Engineer: The target is the addiction module antidote protein from Cysteiniphilum, and the binder is a nanobody.

Target sequence: MNKNIEQNTTDYHAHLIQSLHDKEEAVAYLEVALEEYENDGDSQAFMLALKNIVEAQGGVGSLSKKTGLDRAHLYRVLSSKGNPRFITLGNILKALGFKLSVNSV

Starting nanobody: QVQLQESGGGLVQAGDSLRLSCAASGRTSSIFAVGWFRQAPGKEREFVAGIYWVGGRTHYADFVKGRFTISRDNVKNTVYLQMNSLKPEDTAVYYCAAKLLPDRLDNEEAYDYWGQGTQVTVSS

Backbone model:
């Protein structure tokens, strides 16, 4: 594989993570991911978006401390194959400083 | 793939209000956020206000001080900048711009698509 391609992919990811340090950017990013999930049911794409936000907002270590969940559990939950229970997802979102809300149509 | 067209500029007097419109067309579902920027003669272009496409959260430059409001009409894919209590120092060409990926709302370089601009002139 071409090293320039790998570096450019790594630079894109690093830039995304840096942008998601901003809480308002992170909320908007998650709202886009949630809207896409509502349209196509792709939970893997949603969990990847959540993982990116966790990485930007202090990482799994900080999240483990805030939620009381161990790191190995959080890594599994935040993987693209993760399927957290609703309570676990709620705890993660709360630890990131997000509120869950429901709107009528 | 995204086209933006500003409208609503003009000549007004200090204290007047004006509403700018930014009509988005093309692949508008790809838009992450829209920002308004302005450029006065001889000055660098500066951020005025931004709005996230999904969720509608807004941000304003400090100089706005509650005088301007950015909003979006989801049906028309149009972003508005309501400018109240206009001052001569608000005289500038106003541009709307769209970014497709996360980045700071005030980072001009993150905006890939730009309108042609609309002139706002505020006389004393």
């Amino acid at each position: 594989m071409n090293k320039n391609i790998e570096q450019n992919t790594t630079d894109y990811h690093a830039h995304l993570i840096q942008s998601l340090h901003d809480k308002e950017e992170a909320v908007a990013y998650l709202e886009v991911a949630l809207e896409e999930y509502e349209n196509d049911g792709d939970s893997q794409a949603f969990m990847l978006a959540l993982k990116n936000i966790v990485e930007a907002q202090g990482g799994v270590g900080s999240l483990s401390k805030k939620t009381g969940l161990d790191r190995a559990h959080l890594y599994r939950v935040l993987s693209s194959k993760g399927n957290p229970r609703f309570i676990t997802l709620g705890n993660i979102l709360k630890a990131l400083g997000f509120k869950l809300s429901v709107n009528s149509v | 793939q995204v086209q933006l067209q500003e409208s609503g500029g003009g000549l007004v007097q200090a204290g007047d209000s004006l509403r700018l419109s930014c009509a988005a067309s093309g692949r508008t579902s790809s838009i992450f956020a829209v920002g308004w920027f302005r450029q006065a003669p001889g000055k660098e272009r500066e951020f005025v206000a931004g709005i996230y496409w999904v969720g509608g959260r807004t941000h304003y430059a400090d100089f706005v001080k509650g005088r301007f409001t950015i909003s979006r009409d989801n049906v028309k894919n149009t972003v508005y900048l309501q400018m109240n209590s206009l001052k001569p120092e608000d005289t500038a060409v106003y541009y709307c711009a769209a970014k497709l990926l996360p980045d700071r709302l005030d980072n001009e370089e993150a905006y890939d698509y730009w309108g042609q601009g609309t002139q706002v002139t505020v006389s004393s």

Analyst: Every structure and outcome here is computed by a prediction model rather than measured.

Engineer: Numbering sequentially along each chain, the first round is K99W in the nanobody's CDR3. How does it do?

Analyst: It ranks far lower than the start. K99 forms a salt bridge with the target's E25, whereas with tryptophan the model cannot settle on a complex. Losing the charge pair and adding a bulky ring could both contribute. We keep lysine.

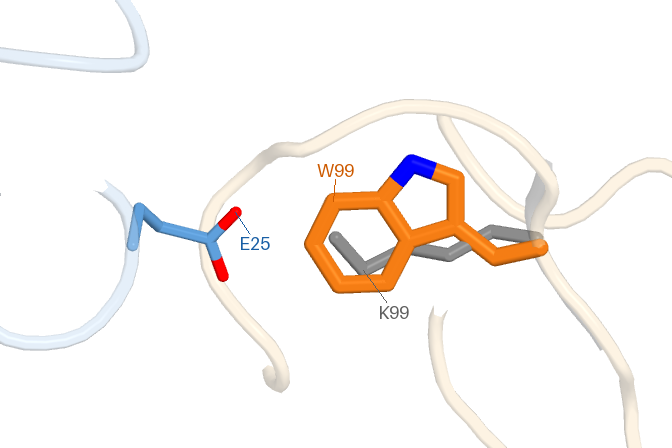
K99W laid onto the earlier design's pose near target E25, with the old side chain gray, the new one orange and target residues blue. Here and below, any dashes link polar atoms that lie close in one sampled model; the text follows the consensus of the predictions, so the two can differ.

Engineer: What about D103I, in the same loop?

Analyst: That also ranks far lower. D103 hydrogen-bonds to the target's H15 and has a backbone hydrogen bond with its E25. The variant has no reliable placement. Isoleucine's side chain cannot hydrogen-bond, so this spot probably needs a polar group. Aspartate stays.

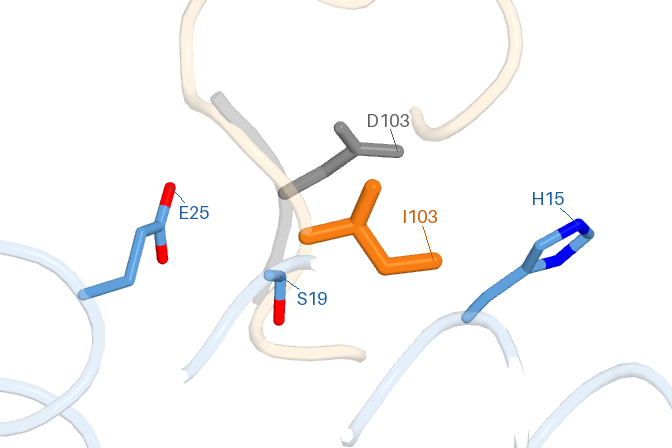
D103I with target H15, S19 and E25.

Engineer: Next come Y52Q in CDR2 and P102R in CDR3, together.

Analyst: The pair ranks far lower and is dropped. Y52 lies against the target's E24, E25 and A28 and hydrogen-bonds to E25. P102 nestles against its L16, L20 and Y29, with a backbone hydrogen bond to S19. The variant's position is too uncertain to read new contacts, and this round cannot divide the blame.

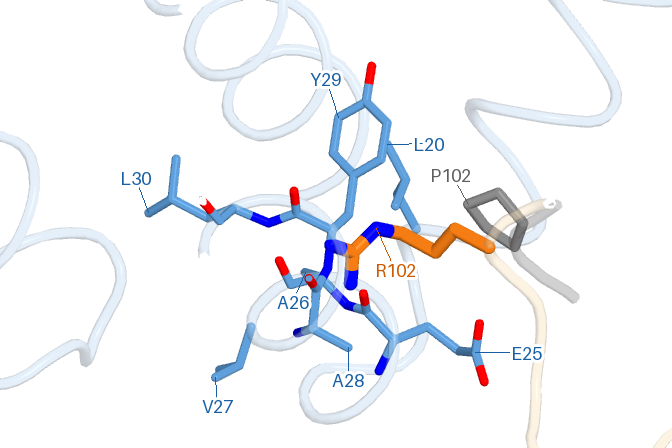
P102R from the double swap, laid onto the earlier design's pose near target L20, E25 and Y29.

Engineer: And P102R alone?

Analyst: Far lower again, with no dependable complex. The target's L16, L20 and Y29 form a hydrophobic patch that suits a compact proline ring, and a long, charged arginine probably fits it poorly. This swap is damaging enough by itself, so the cost of Y52Q remains unknown. We still have the starting design.

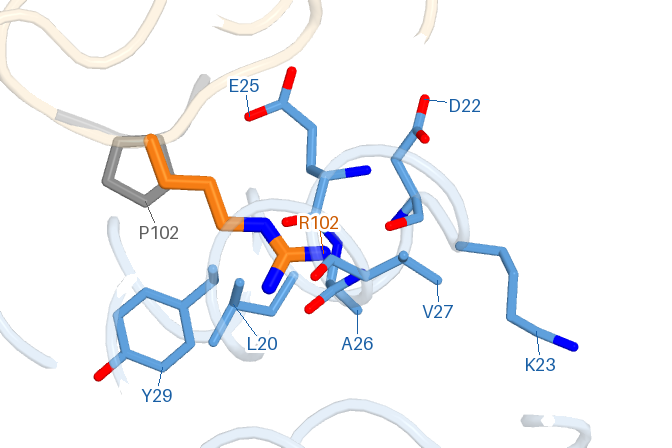
P102R laid onto the earlier design's pose near target L20, E25 and Y29.

Engineer: What happens with G55R in CDR2?

Analyst: It ranks lower, so glycine stays. G55 only grazes the target's E31, and arginine rests against that glutamate without forming a salt bridge. The nanobody's R57 already pairs with E31, so another positive charge may have little to offer in this setting.

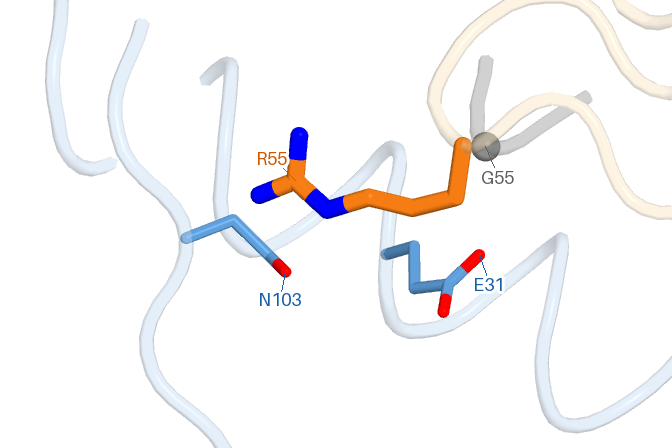
G55R with target E31.

Engineer: How about F32L in CDR1?

Analyst: This one ranks higher and becomes the best design so far. Leucine covers the same target residues as phenylalanine: A28, Y29 and V32. Elsewhere, the nanobody's S30 gains a hydrogen bond to E36 and its H59 gains one to E24, while R57 loses touch with V27. My inference is that a smaller hydrophobic side chain lets the loops settle more comfortably against the helix.

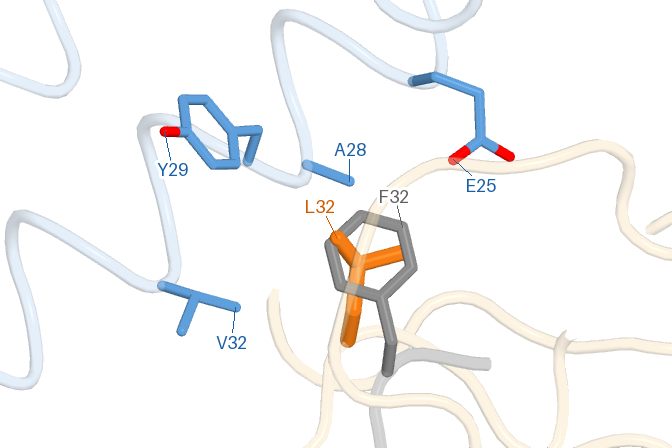
F32L with target A28, Y29 and V32.

Engineer: With L32 in place, what do R57L in CDR2 and L101V in CDR3 do?

Analyst: Together they rank far lower, and neither is kept. In the best design so far, R57 forms salt bridges with the target's E24 and E31, and L101 leans on its Y12. The variant has no trustworthy docking. Leucine beside acidic residues may be unfavorable, or valine may be too short, but the effects cannot be separated.

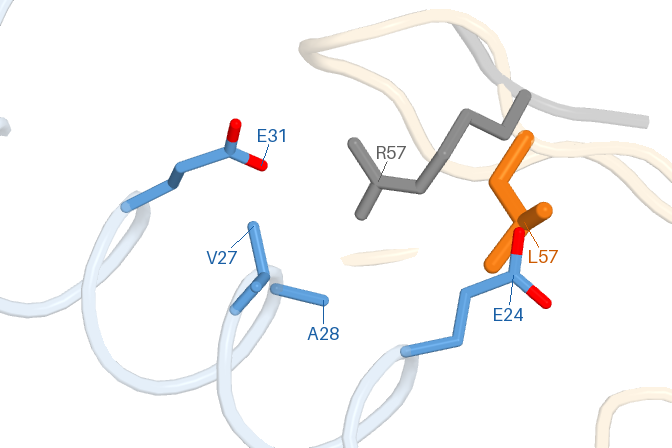
R57L from the double swap, laid onto the earlier design's pose near target E24 and E31.

Engineer: What does L101E do by itself?

Analyst: The design ranks lower. Glutamate keeps leucine's contact with the target's Y12 and adds a hydrogen bond to it, but the nanobody's S30 loses its bond to E36. The new bond may not repay the cost of bringing a charge against an aromatic ring. Leucine remains.

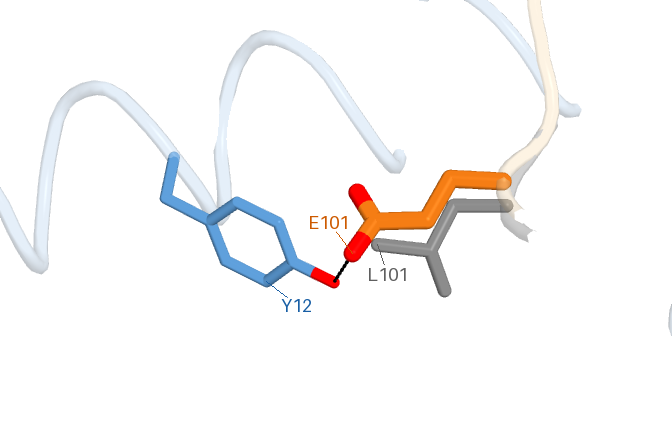
L101E with target Y12.

Engineer: Then R57K with P102W?

Analyst: That combination ranks far lower and is set aside. R57 had its salt bridges to the target's E24 and E31, and P102 its hydrophobic patch, but now the model cannot place the nanobody with any certainty. Lysine preserves the charge while tryptophan adds much bulk, so I suspect P102W, though neither is tested alone.

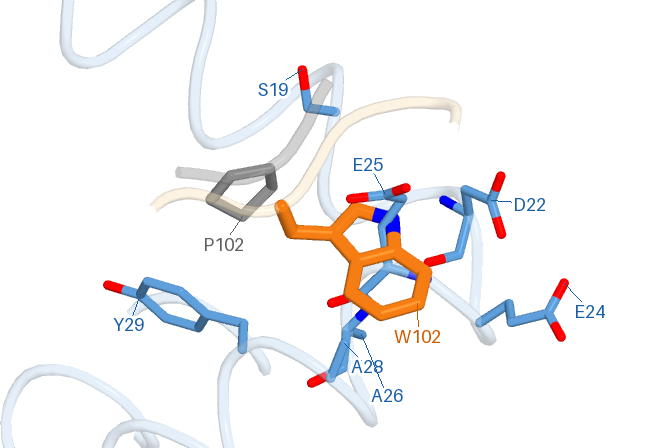
P102W from the double swap, laid onto the earlier design's pose near target S19, E25 and Y29.

Engineer: How do S29A in CDR1 and L105T in CDR3 fare together?

Analyst: They rank lower, so both are discarded. S29 lightly brushes the target's V32, E36 and N39, whereas alanine brushes only V32. Threonine turns L105's faint contact with the target's E25 into a hydrogen bond. These small changes don't clearly explain the drop.

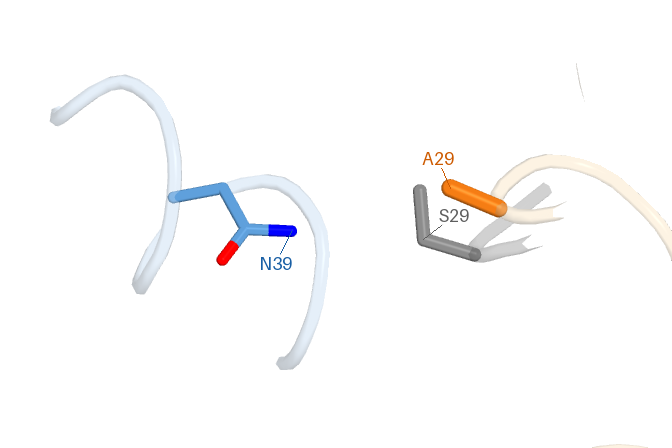
S29A from the double swap, with target N39.

Engineer: What about R57N?

Analyst: It ranks higher, and joins L32 in the best design so far. Arginine's salt bridges with the target's E24 and E31 give way to a hydrogen bond from asparagine to E24. The nanobody's S29 also gains a hydrogen bond to N39. So position 57 doesn't need a positive charge, and a short polar side chain may simply be easier to accommodate.

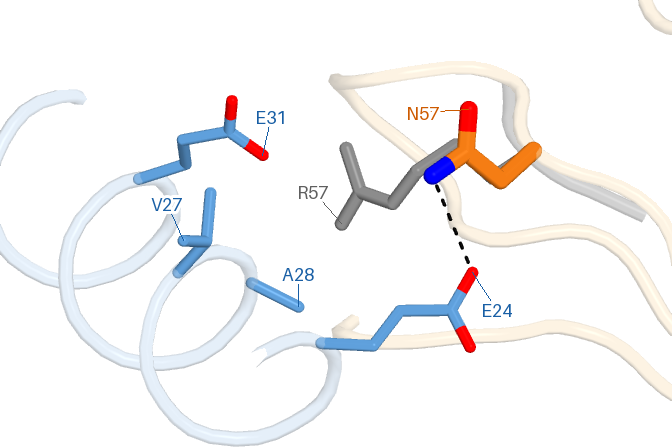
R57N with target E24, V27, A28 and E31.

Engineer: Now S29P and S30D, both in CDR1.

Analyst: The result ranks far lower, with no convincing arrangement of the complex. S29 was hydrogen-bonded to the target's N39, and S30 to its E36. Proline removes a hydroxyl and constrains the backbone, while aspartate brings negative charge toward a glutamate. Either could be responsible, and both serines stay.

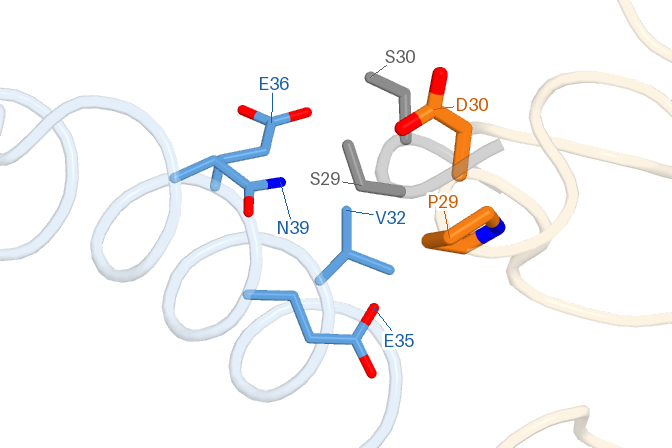
S29P and S30D with target V32, E35, E36 and N39.

Engineer: And L101P?

Analyst: It ranks far lower and is left behind. In the best design so far, L101 only skims the target's Y12, and proline does the same, so the contacts don't explain it. A proline directly before the nanobody's P102 might distort CDR3.

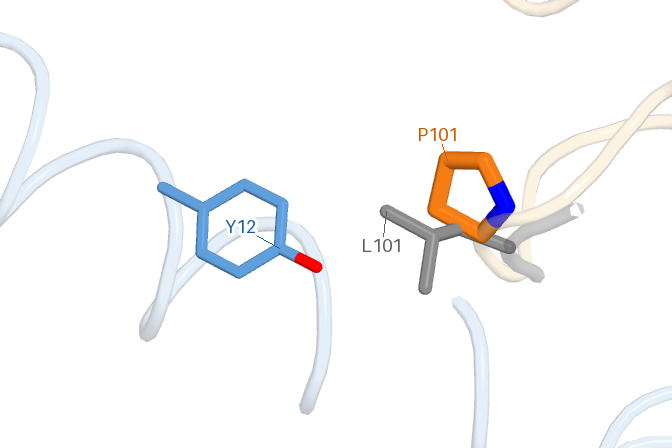
L101P with target Y12.

Engineer: What comes of V54R and G55R together in CDR2?

Analyst: The pair ranks higher and gives us a new best design so far. V54 touched the target's E31 and E35. R54 keeps those contacts, reaches V32 and forms a salt bridge with E35. Where G55 hardly met E31, R55 lies along V27 and E31 and forms a salt bridge with E31. The nanobody's S29 gains contact with E35, while S30 loses a hydrogen bond to E36.

Engineer: Why would G55R appear in both a lower and a higher ranking design?

Analyst: Its surroundings differ. Earlier, the nanobody's R57 already engaged the target's E31, and R57N may have freed that partner. But L32 and R54 are also new since then, so neither arginine can take the credit alone.

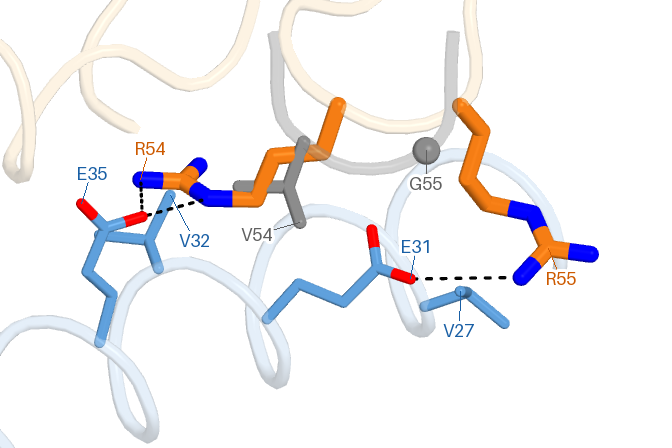
V54R and G55R with target V27, E31, V32 and E35.

Engineer: How does P102I compare with that design?

Analyst: It ranks lower, so proline stays. Isoleucine keeps the contacts with the target's L16, L20 and Y29 and adds S19 and E25. Over in CDR1, S30 regains its hydrogen bond to E36, but S29 loses its bonds to E36 and N39, and L32 parts from Y29. Isoleucine suits the patch chemically, but proline's small, rigid ring may position the nanobody better.

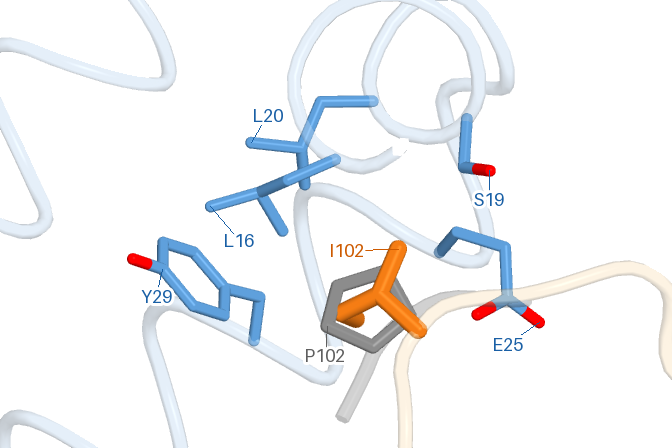
P102I with target L16, S19, L20, E25 and Y29.

Engineer: And L101W?

Analyst: Lower as well, and we keep leucine. Tryptophan leaves the target's Y12 for M1 and Y29. Again the nanobody's S30 gains a hydrogen bond to E36 while S29 loses those to E36 and N39. The larger ring may not fit where leucine sits, nudging the rest of the interface.

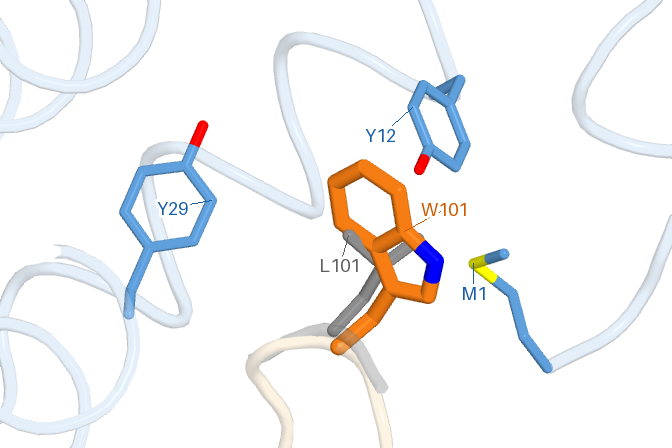
L101W with target M1, Y12 and Y29.

Engineer: Which design is best overall?

Analyst: The one carrying F32L, V54R, G55R and R57N. It ranks far higher than the start, and its interface is predicted with confidence.

Final nanobody: QVQLQESGGGLVQAGDSLRLSCAASGRTSSILAVGWFRQAPGKEREFVAGIYWRRGNTHYADFVKGRFTISRDNVKNTVYLQMNSLKPEDTAVYYCAAKLLPDRLDNEEAYDYWGQGTQVTVSS

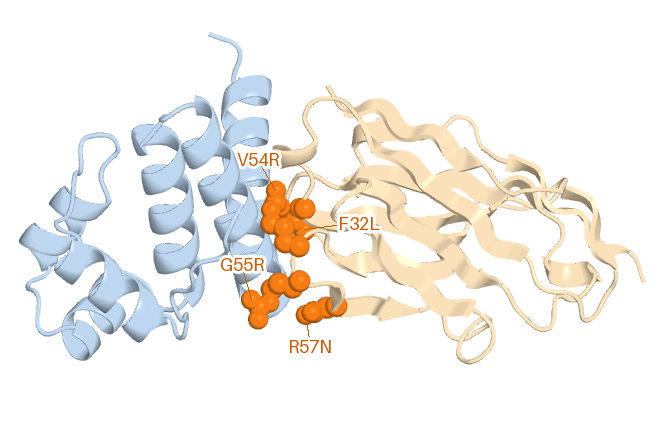
The whole final complex, with the target pale blue, the nanobody pale orange and the side chains that differ from the start as orange spheres.

Engineer: So what does this target want from a binder?

Analyst: The predictions favor compact hydrophobic side chains on the nonpolar parts of its helices: the nanobody's L32 against A28, Y29 and V32, P102 against L16, L20 and Y29, and L101 beside Y12.

For the target's glutamates, they favor positive or polar partners. K99 pairs with E25, R54 with E35 and R55 with E31, the two arginines being supported only together and alongside N57. The nanobody's N57 and H59 hydrogen-bond to E24, Y52 to E25, D103 to H15, and S29 to E36 and N39. Its R27 and S30 also engage E36, though R27 and H59 are never varied and Y52 is never changed alone.

The predictions argue against replacing the nanobody's K99 or D103 with hydrophobic residues, giving up P102, or putting glutamate, proline or tryptophan at 101. They also caution against counting on extra contacts, since a swap can add a hydrogen bond or touch more of the target and still rank lower.